# A minibinder on the strands and helices of a bacterial nuclease domain

Let us begin with the surface our binder covers. It joins a stretch of strand to neighboring helices, and it mixes lysines with hydrophobic side chains. It belongs to a Phage-Barnase-EndoU-ColicinE5/D-RelE like nuclease 3 domain-containing protein from Bacteroidota.

Here is the target: MKRKCKKIISTKDGTRAIYIDDENSAEILEYINRDDRHKKKFKFITDLILGKFKNTDLYDKEDIDDSCKDVTVMKFFKGQENDRIYCKEVKSDKGVFVVVAGILHTRKKSQKNSSKEKSLITKLGKYDYEV

And here is the starting minibinder, 71 residues long: MSKKEAKKLAKLAIKAAKKAGKKDEGKYSPPVRDAIFIFKISNDLDFLAEQIQKLSKKDQKELKDFVNEYQ

All the structures and binding effects we discuss come from prediction, and none from measurement. We compare each variant with the parent, meaning the best design so far. Substitutions are always in the binder.

## Asn43Glu

Asn43 sits in a binder loop, where it hydrogen-bonds to the backbone of target Ile8 and Ser10. With glutamate here, computed binding goes down sharply. No reliable bound arrangement emerges. Glutamate is longer and lacks asparagine's side-chain hydrogen-bond donor, so it probably suits this strand poorly.

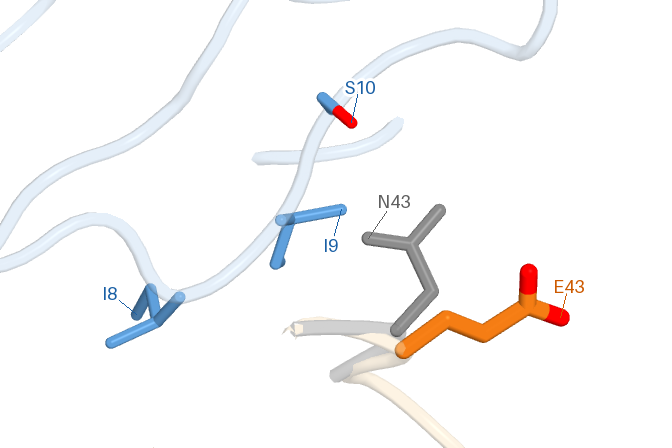
Asn43Glu overlaid on the parent's pose near target Ile8, Ile9 and Ser10, with the old side chain gray, the new one orange and target residues blue. Only one of the repeated predictions is pictured each time, with dashes for its possible hydrogen bonds; some don't hold up in repeat predictions, and the text doesn't count them.

## Asp34Ile+Asn43Pro

Now we pair that loop position with Asp34, which rests against target Asn33 from the binder's second helix. The combination is computed to be strongly unfavorable, and the binder's placement becomes uncertain. Proline could disrupt the loop's backbone hydrogen bonding, but we cannot separate the two effects.

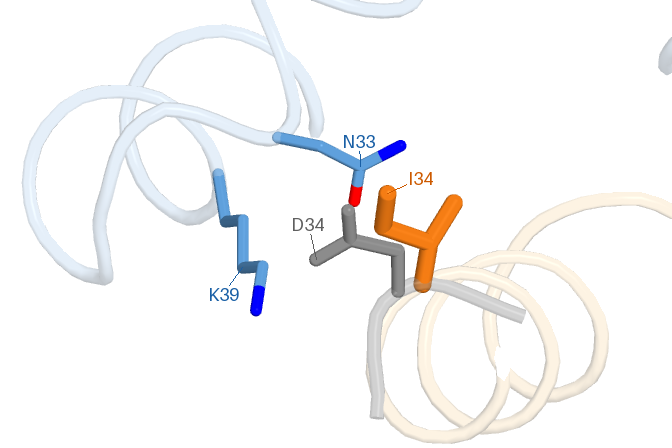
Asp34Ile overlaid on the parent's pose, beside target Asn33 and Lys39.

## Ile41Lys

Further along the second helix, Ile41 lies against target Phe42. The lysine variant is far inferior by the score and has no convincing docked structure. A likely cost is putting a charge against an aromatic ring on an already lysine-rich surface.

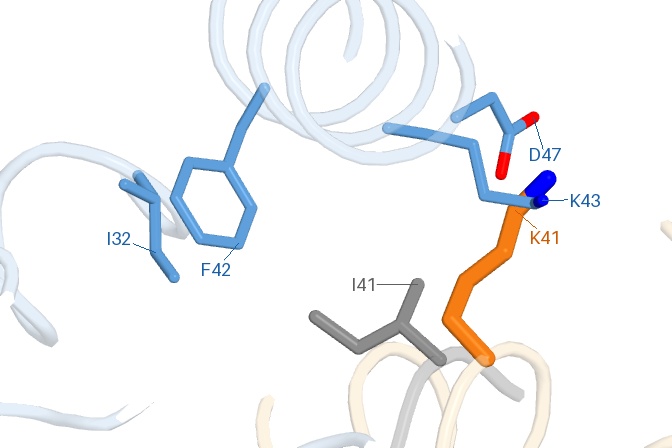
Ile41Lys overlaid on the parent's pose, with target Ile32, Phe42, Lys43 and Asp47.

## Phe37Ile

One turn back, binder Phe37 leans on target Lys39. Isoleucine sends computed binding far down, leaving no contacts we can trust. Perhaps a flat ring covers the lysine's hydrocarbon stem in a way that a smaller, branched side chain cannot.

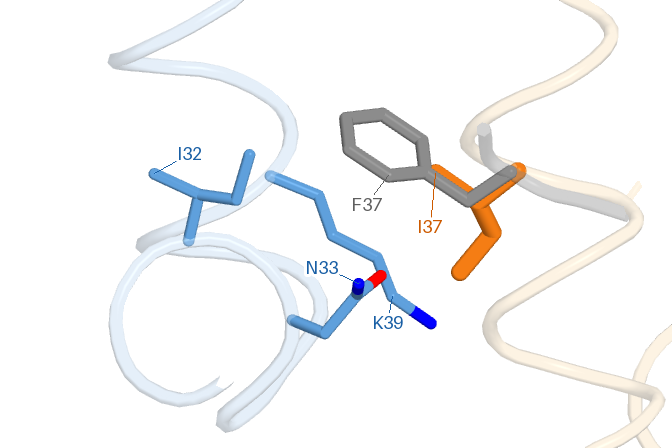
Phe37Ile overlaid on the parent's pose, near target Ile32, Asn33 and Lys39.

## Asp44Lys

Back in the loop, Asp44 touches target Lys7 and Ile8 and forms a salt bridge with that lysine. Reversing the charge is computed to be very unfavorable. The complex is no longer well defined, plausibly because attraction has become repulsion.

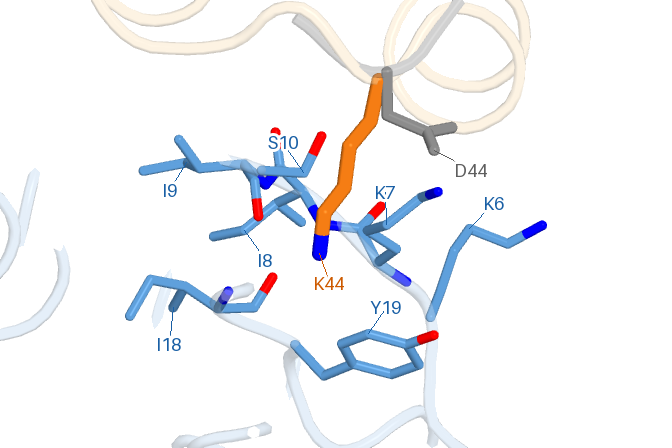
Asp44Lys overlaid on the parent's pose, with target residues including Lys6, Lys7 and Ile8.

## Phe37Leu+Glu50Leu

Here we replace both the ring against target Lys39 and the third-helix glutamate that pairs with target Lys6. By the score, this variant is greatly inferior, and its position on the target is unresolved. Losing the ring, the salt bridge or both could be responsible.

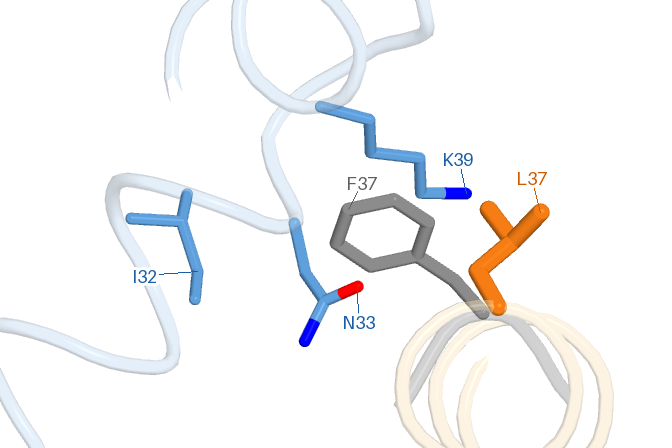
Phe37Leu overlaid on the parent's pose, beside target Ile32, Asn33 and Lys39.

## Phe47Asp

Phe47, also in the third helix, nestles against target Lys6, Ile8 and Leu29. Computed binding goes down with aspartate. The binder adopts a different pose, in which Asp47 makes a salt bridge with target Lys7 and a hydrogen bond to target Ser10. These polar contacts apparently do not repay the lost hydrophobic packing.

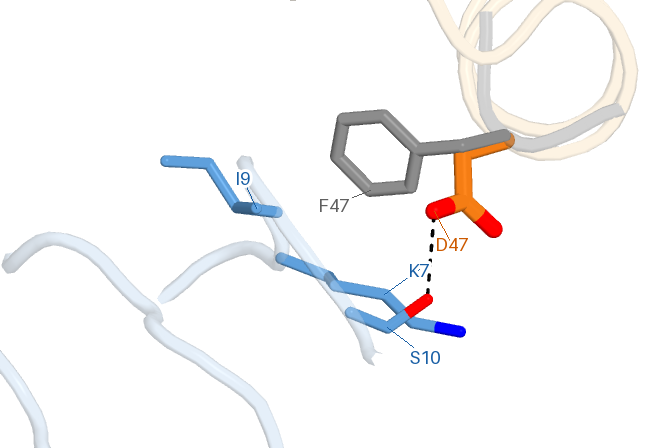
Phe47Asp with the parent overlaid on the new pose, near target Lys7, Ile9 and Ser10.

## Ser42Val+Asp44Asn

In the loop, Ser42 hydrogen-bonds to the backbone of target Ile8, while Asp44 pairs with target Lys7. Changing both is computed to be highly unfavorable, and no dependable pose results. Valine removes a hydroxyl and asparagine removes a charge; either loss may matter.

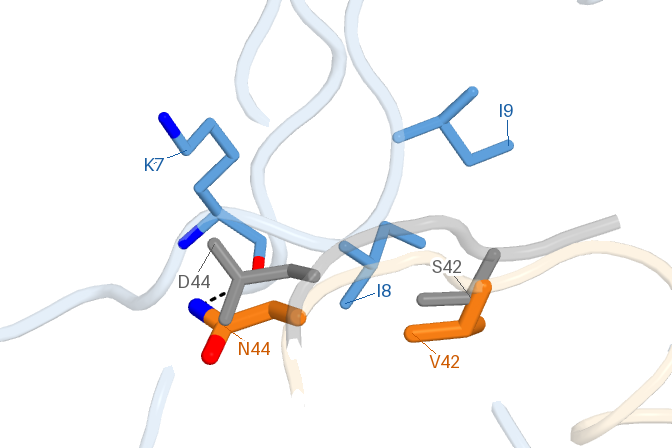
Ser42Val+Asp44Asn, with target Lys7, Ile8 and Ile9.

## Ile38Leu

Ile38, in the second helix, only grazes target Leu29, Ile32 and Asn33. With leucine, computed binding goes up, and this variant becomes the parent. Leucine brushes the same residues just as lightly, so the contacts do not explain the gain. Its greater preference for helices is one possibility.

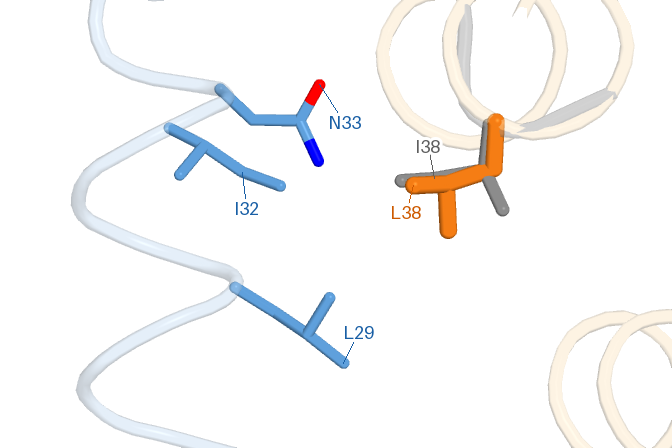
Ile38Leu, with target Leu29, Ile32 and Asn33.

## Asp44Trp

We return to binder Asp44, with its packing on the strand and its salt bridge to target Lys7. Tryptophan is inferior by the score. It still lies against target Lys7 and Ile8, but the salt bridge is gone. Binder Glu25 also moves away from the like-charged target Asp36, yet any relief is insufficient. As with the earlier replacements here, the missing negative charge is a likely cost.

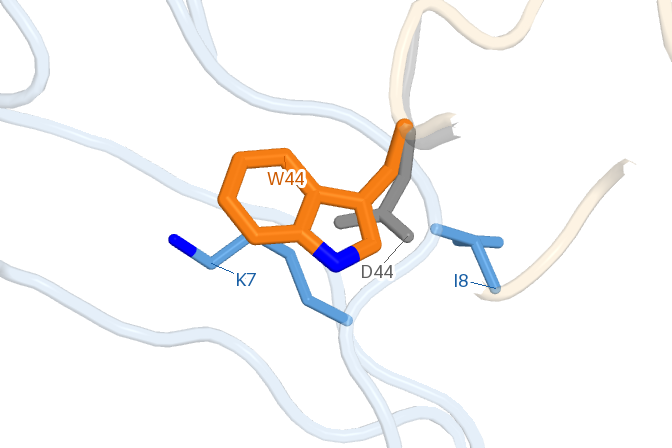
Asp44Trp, with target Lys7 and Ile8.

## Ile41Leu

In the present parent, Ile41 contacts target Phe42 and Lys43. Leucine is computed to be favorable, and we carry it forward alongside Leu38. It keeps both contacts and also reaches target Ile9. Moving the side chain's branch point seems to give a better fit between the target's helix and strand.

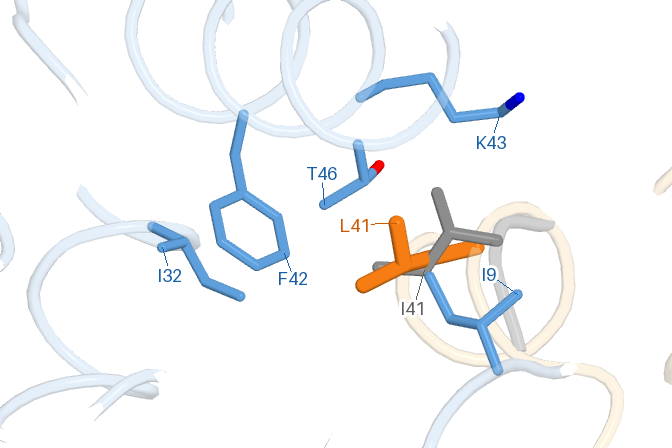
Ile41Leu, with target Ile9, Ile32, Phe42, Lys43 and Thr46.

## Leu41Tyr

What happens when that leucine, set among target Ile9, Phe42 and Lys43, becomes tyrosine? Computed binding goes down steeply. The binder cannot be placed with confidence, which suggests that the site has little room for a larger ring with a polar tip.

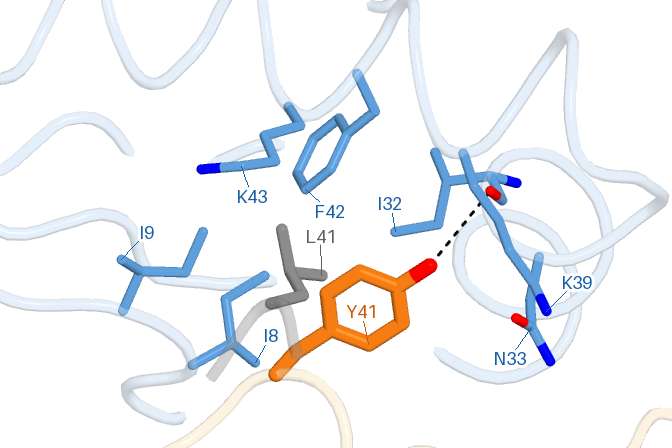
Leu41Tyr, with target residues including Ile9, Phe42 and Lys43.

## Asp34Pro+Leu38Lys

Both positions lie in the second helix, with Asp34 against target Asn33 and Leu38 skimming target Leu29 and Asn33. The pair is far inferior by the score and yields no credible complex. Proline may distort the helix, and lysine may put charge beside a hydrophobic patch, but neither is tested alone.

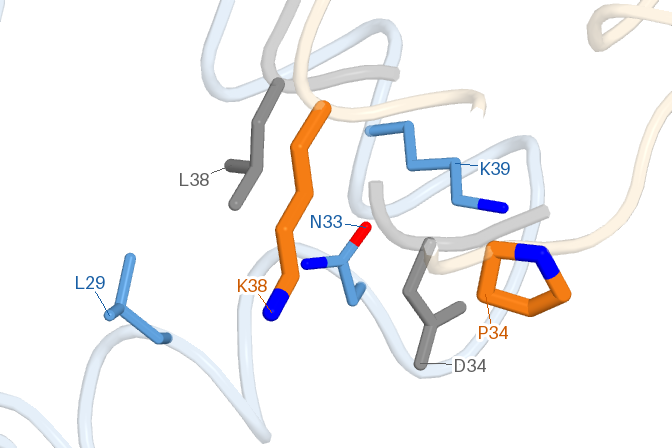
Asp34Pro+Leu38Lys overlaid on the parent's pose, near target Leu29, Asn33 and Lys39.

## Asp34Asn

Now Asp34, the neighbor of target Asn33, changes alone to its amide. This is computed to be strongly unfavorable. Asn34 still rests on the same target residue, so the contacts leave the drop unexplained.

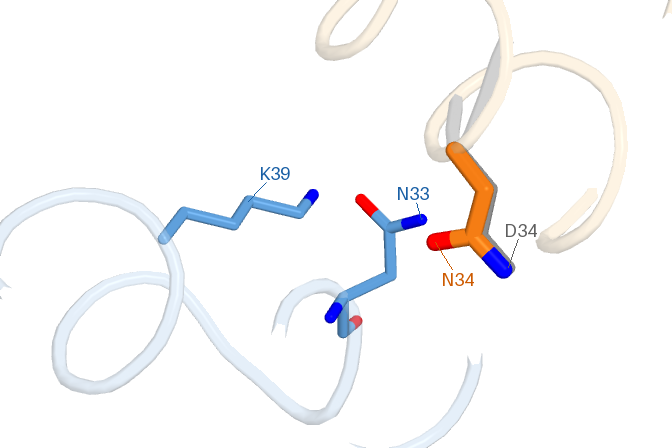
Asp34Asn, with target Asn33 and Lys39.

## Asp34Ala

Next we trim that same aspartate against target Asn33 to alanine. Computed binding is essentially unchanged, and the parent keeps Asp34. Alanine preserves the contact, while binder Lys22 and Glu25 no longer sit near the like charges of target Lys40 and Asp36, respectively. Notice that alanine is neutral too, so charge loss alone cannot account for the asparagine result.

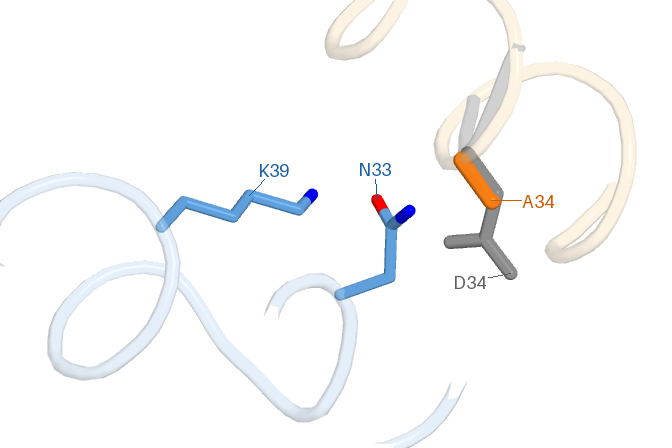
Asp34Ala, with target Asn33 and Lys39.

## Pro30Lys+Phe39Met

Neither Pro30 nor Phe39, both in the binder's second helix, has a persistent contact with the target. The double substitution is superior by the score and becomes the parent. Lys30 hydrogen-bonds to the backbone of target Asn33, although it also approaches the positive target Lys39. Met39 makes no lasting contact, and binder Phe37 loses a contact it had with target Ile32. The new hydrogen bond may help, as may changes within the helix, but we can credit only the pair.

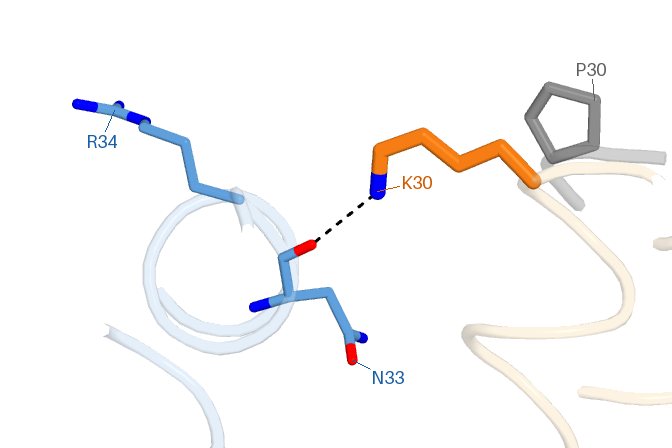
Pro30Lys, with target Asn33 and Arg34.

## Pro30Lys+Ile38Leu+Phe39Met+Ile41Leu

The best design in the series carries these four substitutions, and its computed binding is far above that of the start.

Here is its sequence: MSKKEAKKLAKLAIKAAKKAGKKDEGKYSKPVRDAIFLMKLSNDLDFLAEQIQKLSKKDQKELKDFVNEYQ

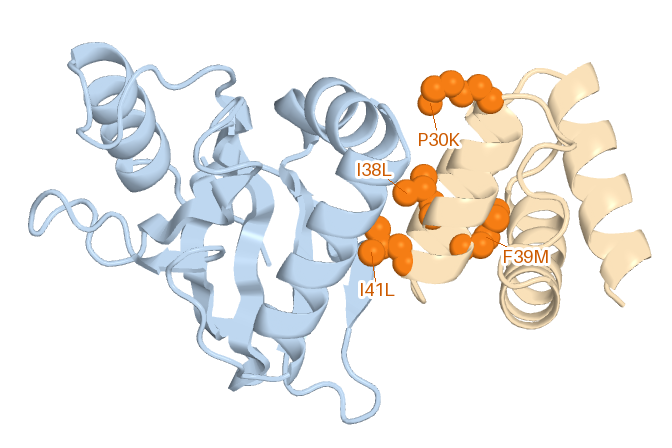
The whole final complex, with the target pale blue, the binder pale orange and the side chains that differ from the start as orange spheres.

So what does this target want from a binder? Along its strand, the predictions favor a loop of short polar residues: binder Ser42 and Asn43 for hydrogen bonds to the target backbone, and a negative Asp44 facing target Lys7. The case for Ser42 is less certain, since it never changes alone.

Around that loop, they favor hydrophobic side chains of particular shapes. Binder Leu41 fits among target Ile9, Phe42 and Lys43, binder Phe37 covers target Lys39, and binder Phe47 meets target Lys6, Ile8 and Leu29. Elsewhere in the binder, they prefer leucine at 38 and the Lys30 and Met39 pair, and they accept aspartate or alanine at 34.

The predictions argue against lysine or tyrosine at binder position 41, glutamate at 43, asparagine at 34, and giving up the negative charge at 44 or the rings at 37 and 47. Prolines at 34 and 43 also deserve caution, though we see them only in combination with other substitutions.